# Interface mutations in a nanobody designed against LuxR

The starting design is a nanobody of 126 residues directed at the regulatory protein LuxR from *Mesorhizobium*. It has no reliably modelled position on the target, so none of its residues can be assigned a contact. All structures and outcomes described here are computed predictions, with no binding measured at the bench.

Target sequence: MSTVVVADPRGVYLAGLEWVLQKAGHDVVAQCRRPVDVLAHVERHQPDMVIVGVDLADQQTSGLSSRLKAGNSALGIIFIVQPTGRLDVREIQTLDVDGLFLDGISHRFLIECVNAVAAGKKWIDNKIVQQLLMPGSQPQPMSRLTGRETEIADLVSRGLRNKTIAQRLHLSEGTVKMHLHHVYEKLHLGGRAELAWMTHGKAAERPGMGRTGLL

Starting nanobody: QVQLVETGGGLVQPGGSLRLSCTASGFTSGPSSENWVRQAPGKGLEWLSGINESTGTTYYADSVKGRFTISRDNAKNTLYLQMNSLQPDDTAVYFCAKLVIEESGSDYGREFKIYWGQGTQVTVSS

Modelled complex:
Amino acid sequence: MSTVVVADPRGVYLAGLEWVLQKAGHDVVAQCRRPVDVLAHVERHQPDMVIVGVDLADQQTSGLSSRLKAGNSALGIIFIVQPTGRLDVREIQTLDVDGLFLDGISHRFLIECVNAVAAGKKWIDNKIVQQLLMPGSQPQPMSRLTGRETEIADLVSRGLRNKTIAQRLHLSEGTVKMHLHHVYEKLHLGGRAELAWMTHGKAAERPGMGRTGLL
Amino acid sequence: QVQLVETGGGLVQPGGSLRLSCTASGFTSGPSSENWVRQAPGKGLEWLSGINESTGTTYYADSVKGRFTISRDNAKNTLYLQMNSLQPDDTAVYFCAKLVIEESGSDYGREFKIYWGQGTQVTVSS
């Protein structure tokens, strides 16, 4: 079990990170919204690790890992980085982080990264490995949803219960559960709460251009 | 067992040039990235340049782009850094570093290790 400081500008995303970490038995001792605040929280709380959502092009995060390690070389540092061609950004070659996790829909494997870093290991998301090794390859979803699976996932993200989904789509409730099982497997989710949480985070990030404008 | 050995540092006048070498031994095949990093007196590590071993793609920090050139001789298993137009602010210990992706891990993520050379001093002084 580790004490953790989490940092990301997205408040709903931070709440989701805390929920996932606490469910796995880790103690989130502080949350913060700005990278400049991370150093102060780490000094005050002396956590075992820090998880920071970063934009690698942002100068406020430039050299953050080196400054954190200078204060405590044993501090576990995990960066959650945005997907894109920015995975070939020079700061991936910066050698002061212990975990690199790709920001995306599926967070079920964040705990694997956390556990590896807590054990003194360095851990890197396979999608980042793909970018480093085959820069012409686009990150691809390991599991691509079918048309029906997409419909069901979308209705779950809107808060509809399986019974209501079944009625709308003229399916049995058992068939809806089967499709959701495949959705969870394909998106590497542990269950319904993670799917709903991920949609909430996306909507909060872009309210003026988000999915609410498409309904 | 695995080893990185830097050579080629020294004293140079402003505007001068140096070529650093890093010879690797004992590494198994696998995905890796080879890098040059420096540390000026009293400062943190600064990443300068990298090369992807598999693709040969090169990357540079803005601070050295146009002045430094990374290259590799695969037959000698040696990484080079050609440094031109050196200035006093380039004074530092220069390290080569190799990021290696391990086979251990899962379908979703892998362990990695970073190997360091001992460093070589570069001093730019008039």
């Amino acid at each position: 079990m580790s004490t953790v400081v989490v940092a990301d500008p997205r408040g709903v995303y931070l709440a989701g990170l805390e929920w996932v970490l606490q469910k796995a038995g880790h103690d989130v001792v502080a949350q913060c919204r700005r990278p400049v605040d991370v150093l102060a929280h780490v000094e005050r709380h002396q956590p075992d690790m820090v998880i920071v959502g970063v934009d690698l092009a942002d100068q406020q995060t430039s050299g953050l890992s080196s400054r954190l390690k200078a204060g405590n070389s044993a501090l576990g540092i995990i960066f959650i980085v945005q997907p894109t061609g920015r995975l070939d950004v020079r700061e991936i070659q910066t050698l002061d982080v212990d975990g690199l996790f790709l920001d995306g829909i599926s967070h079920r494997f964040l705990i694997e990264c956390v556990n590896a870093v807590a054990a003194g290991k360095k851990w890197i998301d396979n999608k980042i490995v793909q970018q480093l090794l085959m820069p012409g390859s686009q990150p691809q979803p390991m599991s691509r949803l079918t048309g029906r699976e997409t419909e069901i996932a979308d209705l779950v993200s809107r808060g509809l219960r399986n019974k209501t989904i079944a009625q709308r789509l003229h399916l049995s409730e058992g068939t809806v559960k089967m499709h959701l099982h495949h959705v969870y497997e394909k998106l590497h989710l542990g269950g319904r709460a993670e799917l709903a949480w991920m949609t909430h985070g996306k909507a909060a990030e872009r309210p003026g251009m988000g999915r609410t404008g498409l309904l | 067992q695995v080893q990185l050995v830097e050579t080629g540092g020294g004293l140079v006048q402003p505007g001068g040039s140096l070529r650093l070498s890093c010879t690797a031994s004992g590494f198994t095949s696998g995905p890796s990235s080879e890098n040059w990093v420096r540390q000026a007196p009293g400062k943190g590590l600064e990443w300068l340049s990298g090369i992807n071993e598999s693709t040969g793609t090169t990357y540079y920090a803005d601070s050295v782009k146009g002045r430094f050139t990374i290259s590799r001789d695969n037959a000698k298993n040696t990484l080079y850094l050609q440094m031109n137009s050196l200035q006093p602010d380039d004074t530092a210990v220069y390290f080569c570093a190799k990021l290696v992706i391990e086979e251990s891990g899962s379908d979703y993520g892998r362990e990695f290790k970073i190997y360091w050379g001992q460093g070589t001093q570069v001093t730019v002084s008039s």

Residues are numbered sequentially along each chain rather than by an antibody convention. Every mutation is in the binder, whose recognition loops are CDR1, CDR2 and CDR3. Each variant is built on the best design so far and compared with it.

## The binder's recognition loops

The first variant changes tyrosine 59 to histidine in CDR2, where the tyrosine has no defined partner. Predicted affinity is essentially unchanged, and the mutation is not kept. With this smaller, more polar ring, the binder's position remains uncertain.

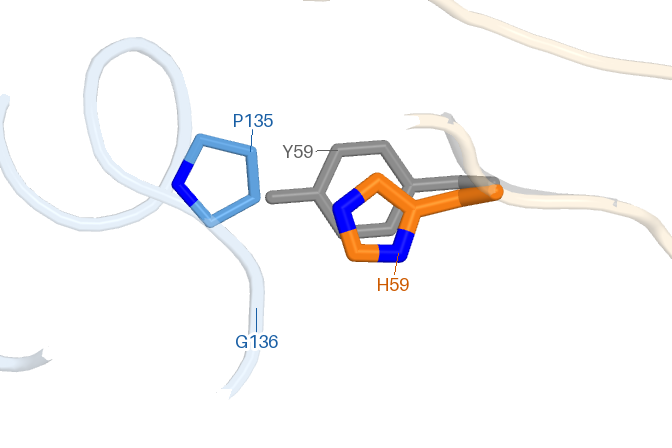
Tyrosine 59 to histidine is shown with target Pro135 and Gly136, the old binder overlaid on the new pose, with the old side chain gray, the new one orange and target residues blue. Throughout, dashed lines are the polar contacts of just the one model drawn; the discussion ignores those that don't recur across predictions.

In CDR3, glycine 109 to aspartate places a negative charge at a position with no side chain and no assigned contact. The variant underperforms in silico and is set aside. It has no dependable pose, so contacts cannot show whether added charge or lost flexibility is responsible.

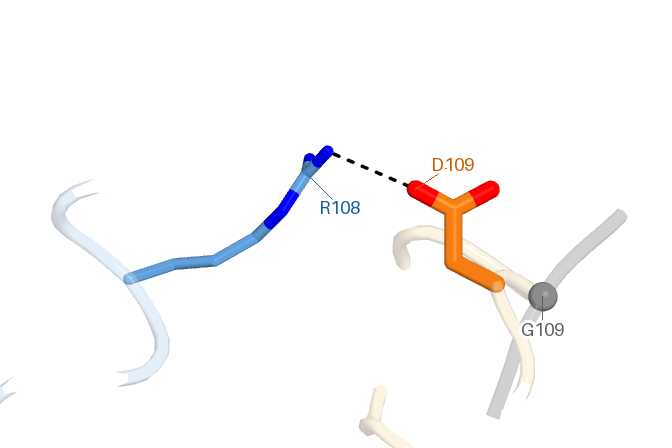
Glycine 109 to aspartate is shown with target Arg108, the old binder overlaid on the new pose.

A broader change to CDR3 combines isoleucine 101 to leucine, serine 106 to aspartate, tyrosine 108 to phenylalanine and arginine 110 to asparagine, all at positions without known partners. Predicted affinity falls, and the starting design stays. The binder still cannot be placed, and the loss cannot be traced to any one mutation.

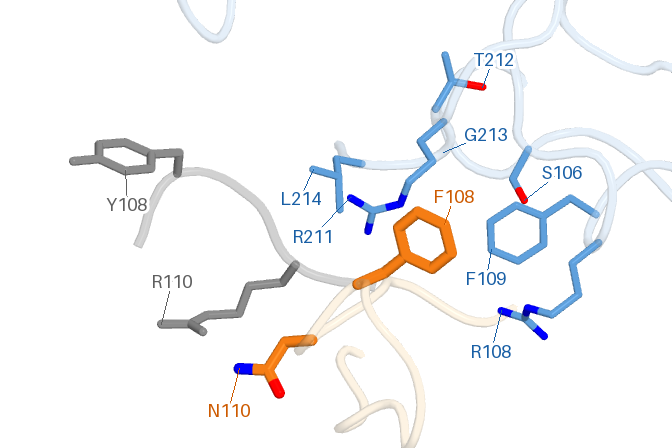
Tyrosine 108 to phenylalanine and arginine 110 to asparagine appear in an overlay on the new pose, with target residues including Ser106, Arg108, Phe109 and Arg211.

Proline 31 to lysine exchanges a rigid CDR1 residue, also without an assigned contact, for a flexible, positively charged one. The mutation is predicted to be tolerated but brings no gain, and it is not carried forward. The pose remains unresolved.

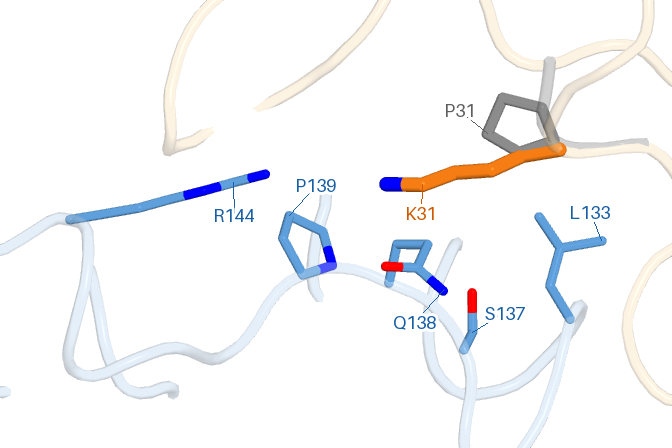
Proline 31 to lysine appears in an overlay on the new pose, with target Leu133, Ser137, Gln138, Pro139 and Arg144.

The next variant joins asparagine 52 to tyrosine and serine 54 to alanine in CDR2 with glycine 109 to tyrosine and arginine 110 to glutamine in CDR3. None of the original residues has a defined partner. The combination is predicted to be damaging and is dropped, with no reliable structure to explain the result.

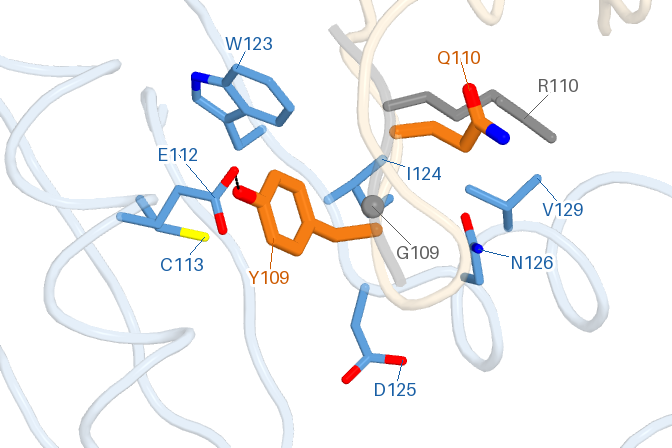
Glycine 109 to tyrosine and arginine 110 to glutamine are shown with target residues including Glu112, Trp123, Ile124 and Asn126.

## The C-terminal half of CDR3

Glutamate 111 to aspartate keeps the negative charge but shortens a side chain whose contacts are undetermined. Predicted affinity falls, so glutamate is retained. The shorter reach may matter, although this variant has no trustworthy pose against which to check the idea.

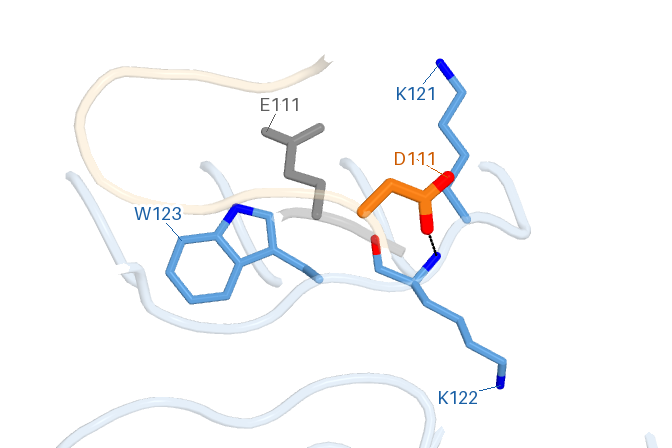
Glutamate 111 to aspartate is shown with target Lys121, Lys122 and Trp123.

Tyrosine 108 to tryptophan enlarges an aromatic residue that has no established partner. In silico the variant performs about as well as the starting design, which remains the best design so far. Trp108 does have modelled contacts: it lies against target Ile105 and Phe109, and its backbone hydrogen bonds to that of target Asn126. This hydrophobic surface seems able to accept a large ring without any clear predicted benefit.

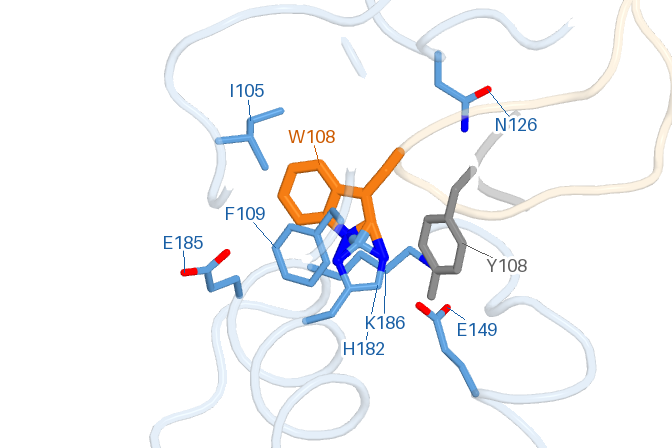
Tyrosine 108 to tryptophan is shown with target residues including Ile105, Phe109 and Asn126.

At the same unplaced residue, tyrosine 108 to proline removes the aromatic ring and constrains the backbone. This variant underperforms in silico and is discarded. No reliable contacts are available, but since tryptophan is tolerated, the position may need a broad side chain, a backbone NH or a conformation that proline cannot supply.

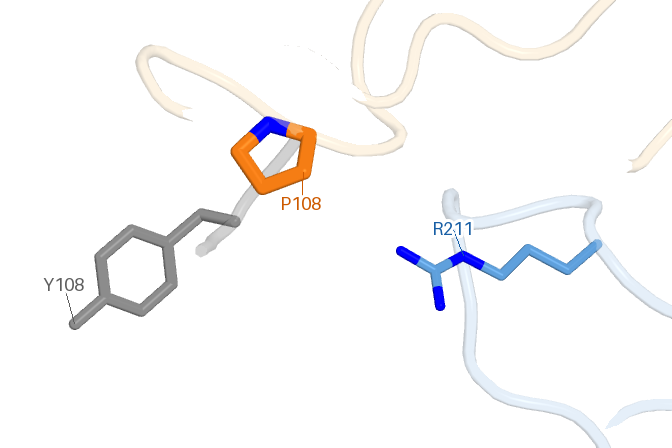
Tyrosine 108 to proline is shown with target Arg211, the old binder overlaid on the new pose.

Near the end of CDR3, isoleucine 114 to threonine replaces a hydrophobic residue of unknown contacts with a smaller, polar one that keeps the branched shape. Predicted affinity rises, and the variant becomes the best design so far. The binder now has a defined pose, in which Thr114 only grazes target Gln93 and Lys122. Such light contact does not explain the gain, which may instead come from how the loop settles against the target.

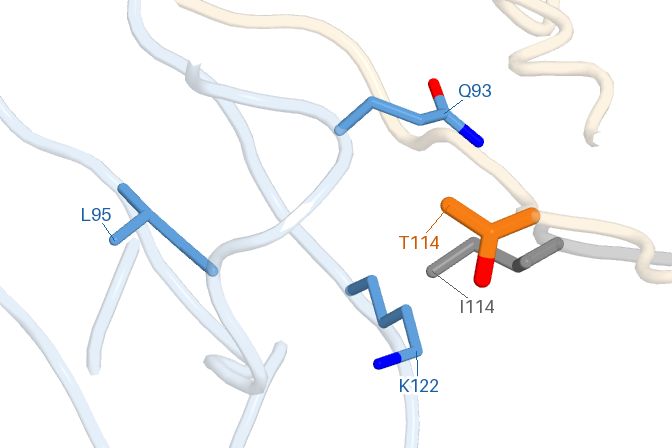
Isoleucine 114 to threonine is shown with target Gln93, Leu95 and Lys122.

## The target strand and its neighboring helices

In this pose, CDR3 runs beside the target strand spanning Lys122 to Asp125. The next variant combines asparagine 52 to aspartate, leucine 99 to proline, isoleucine 101 to valine and arginine 110 to valine. Beforehand, binder Asn52 hydrogen bonds to the backbone of target Leu133, while binder Leu99 and Ile101 rest on the target's helical Leu132 and Val129, respectively. Binder Arg110 pairs its backbone with that of target Ile124.

The set is predicted to be damaging and is not kept. The defined pose disappears. Aspartate cannot donate a side-chain hydrogen bond as asparagine does, and proline and valine offer less hydrophobic reach, so several causes are plausible and none is isolated.

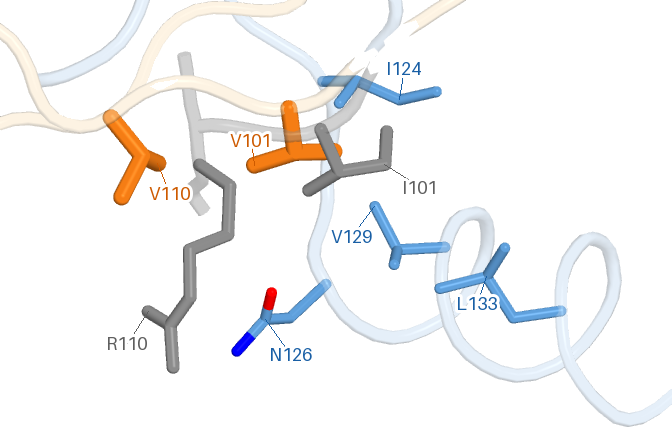
Arginine 110 to valine and isoleucine 101 to valine are laid onto the earlier pose, with target Ile124, Asn126, Val129 and Leu133.

Glutamate 111 to tyrosine alters a CDR3 residue that lies against target Lys121 and forms a salt bridge with it. The variant outperforms the best design so far in silico and takes its place. Tyr111 contacts target Ala116, Lys121 and Trp123, although binder Tyr59 loses its contact with target Arg90, and binder Leu99 its contact with target Leu132. A ring spread over the tryptophan and the hydrocarbon part of the lysine probably suits this surface better than a charge pair exposed to water.

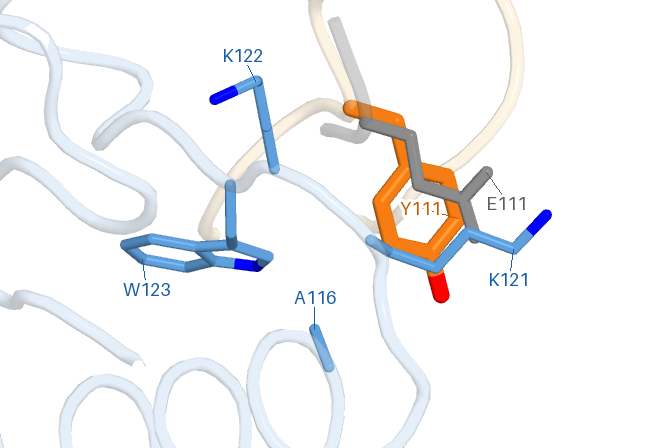
Glutamate 111 to tyrosine is shown with target Ala116, Lys121, Lys122 and Trp123.

Another variant brings together serine 54 to aspartate, threonine 55 to serine, arginine 110 to alanine and threonine 114 to isoleucine. In CDR2, Ser54 and Thr55 brush target Leu133. In CDR3, Arg110 makes its backbone bond to target Ile124, and Thr114 lightly touches target Gln93 and Lys122.

Predicted affinity falls sharply, and the variant is rejected. Asp54 and Ser55 make no persistent contact, Ala110 keeps the backbone bond, and Ile114 meets target Ile92. Hydrogen bonds are lost from binder Asn35 to target Gln93 and from binder Asn52 to the backbone of target Leu132. The return of isoleucine is a reasonable suspect, since the opposite mutation helps on its own, but the other changes may contribute.

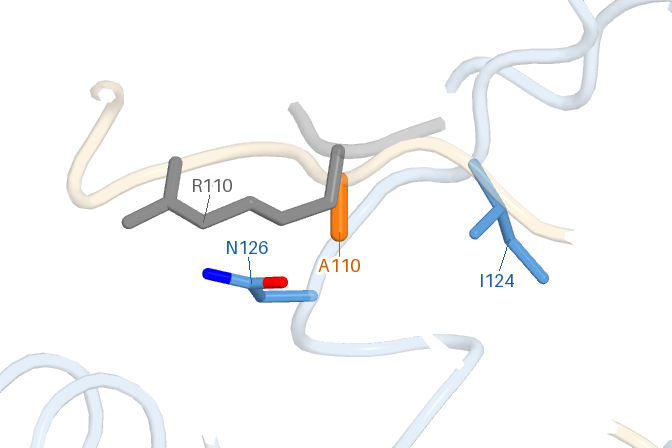
Arginine 110 to alanine is shown with target Ile124 and Asn126, the old binder overlaid on the new pose.

## CDR1 and the aromatic residues of CDR3

Serine 33 to isoleucine puts a larger, nonpolar side chain at a CDR1 position that scarcely reaches target Val89. The mutation is predicted to be advantageous and is carried forward. Ile33 now sits against Val89, binder Tyr59 gains contact with the same valine, and the backbone of binder Leu99 gains a hydrogen bond to target Gln93. The isoleucine probably fills a hydrophobic gap and helps seat the binder along this helix.

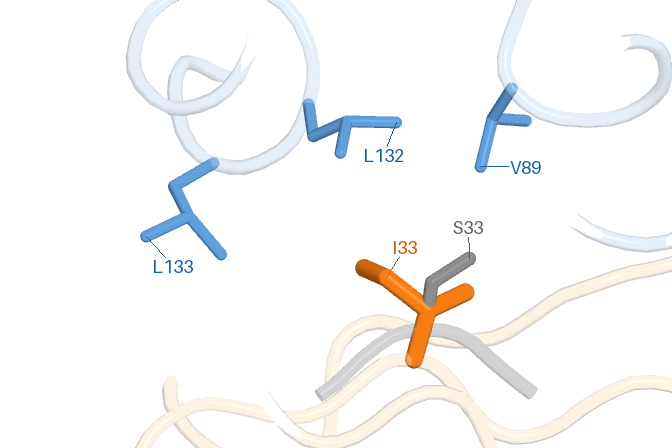
Serine 33 to isoleucine is shown with target Val89, Leu132 and Leu133.

Phenylalanine 112 to tyrosine adds a hydroxyl to a CDR3 ring nestled among target Asp98, Lys122, Trp123 and Ile124. The backbone of Phe112 also hydrogen bonds to that of Lys122. The variant underperforms by a wide margin in silico, so phenylalanine stays. With tyrosine the binder can no longer be placed reliably, which suggests that the site lacks either room or a suitable partner for the hydroxyl.

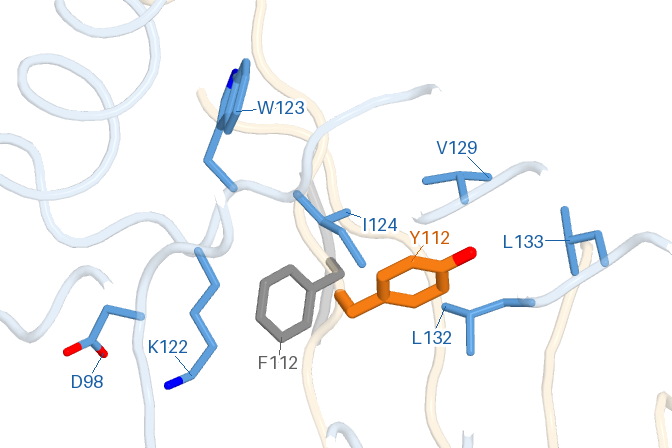
Phenylalanine 112 to tyrosine is laid onto the earlier pose, with target residues including Asp98, Lys122, Trp123 and Ile124.

Proline 31 to arginine is next combined with tyrosine 108 to phenylalanine, arginine 110 to alanine and tyrosine 111 to phenylalanine. Binder Pro31 touches target Leu133, while Tyr108 rests on target Phe109 and shares a backbone hydrogen bond with target Asn126. Arg110 leans on that asparagine while bonding to the backbone of target Ile124, and Tyr111 covers target Lys121 and Trp123.

Predicted affinity rises, and the whole set is kept. Arg31 and Phe111 retain their predecessors' partners, as does Phe108, which also reaches target Glu112. Ala110 preserves the backbone bond but no longer touches target Asn126, and the backbone of binder Ser106 loses a hydrogen bond to that residue. The tyrosine hydroxyls and the long side chain at 110 appear dispensable here, though no single mutation can be credited. Phe108 and Ala110 each occur in an earlier combination that underperforms, a reminder that a group's outcome need not apply to each member.

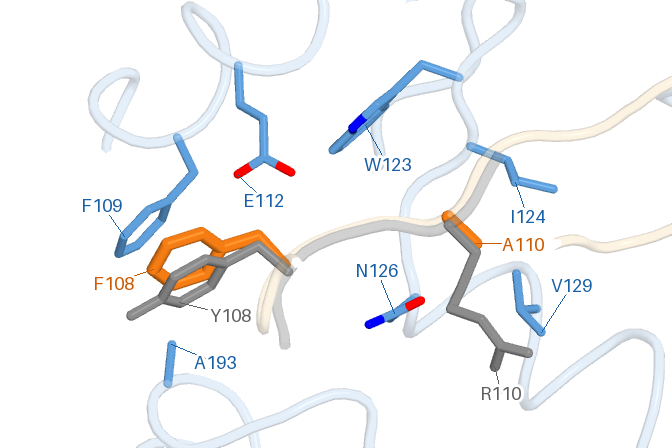
Tyrosine 108 to phenylalanine and arginine 110 to alanine appear in an overlay on the new pose, with target residues including Phe109, Glu112, Ile124 and Asn126.

Phenylalanine 112 to isoleucine substitutes a branched aliphatic side chain for the ring that contacts target Asp98, Lys122, Trp123 and Ile124. The mutation is predicted to be severely damaging and is not adopted. Ile112 keeps the backbone bond to Lys122 and still touches Lys122 and Ile124, but loses Asp98 and Trp123.

Contacts also shift elsewhere. Binder Ala97 and Trp116 leave target Gln93, and binder Leu99 trades its hydrogen bond to that residue for packing against it. Binder Leu45 and Ile101 gain contacts with target Thr94 and Leu133, respectively. Taken with the tyrosine result, this suggests that position 112 needs a side chain that is both flat and nonpolar.

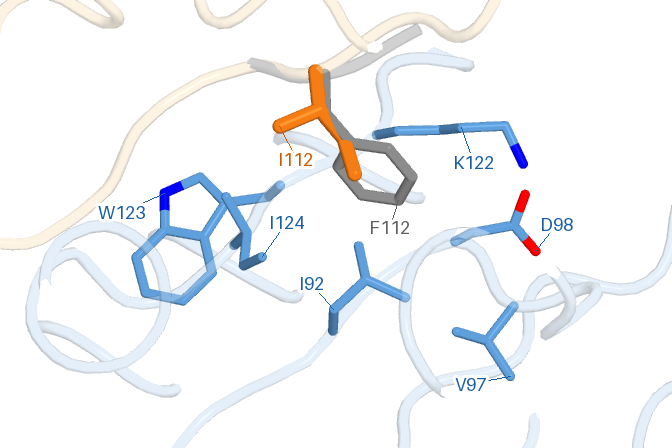
Phenylalanine 112 to isoleucine is shown with target Ile92, Val97, Asp98, Lys122, Trp123 and Ile124.

## The interface as a whole

The best design overall differs from the start by Arg31, Ile33, Phe108, Ala110, Phe111 and Thr114. Its predicted affinity is far higher, and its interface is modelled with confidence.

Final nanobody: QVQLVETGGGLVQPGGSLRLSCTASGFTSGRSIENWVRQAPGKGLEWLSGINESTGTTYYADSVKGRFTISRDNAKNTLYLQMNSLQPDDTAVYFCAKLVIEESGSDFGAFFKTYWGQGTQVTVSS

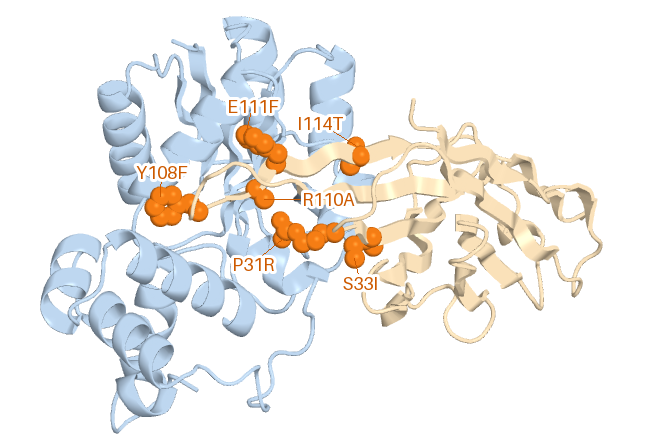
The final complex is shown with the target pale blue, the binder pale orange and the side chains that differ from the start as orange spheres.

The predictions favor a binder whose CDR3 pairs with the backbone of the target strand and the residue just beyond it. Binder positions 108, 110 and 112 bond in this way to target Asn126, Ile124 and Lys122, respectively, and alanine suffices at 110. Aromatic side chains accompany this pairing: a ring at 108 against target Phe109, tyrosine or phenylalanine at 111 over target Lys121 and Trp123, and specifically phenylalanine at 112.

On the target helices, the favored design places hydrophobic Ile33 and framework Trp47 against target Val89, Leu99 against target Ile92, and Ile101 against target Val129. Arg31 and Ile33 both meet target Leu133. Small polar side chains supply hydrogen bonds, from binder Asn35 to target Gln93, Asn52 to the backbone of target Leu133, and Ser106 to target Glu112. At binder position 114, threonine is preferred to isoleucine despite its slight contact.

The predictions argue most strongly against adding a hydroxyl to the ring at 112 or replacing that ring with isoleucine. In the starting background they also disfavor proline at 108 and aspartate at 109 or 111, although no reliable structure shows why.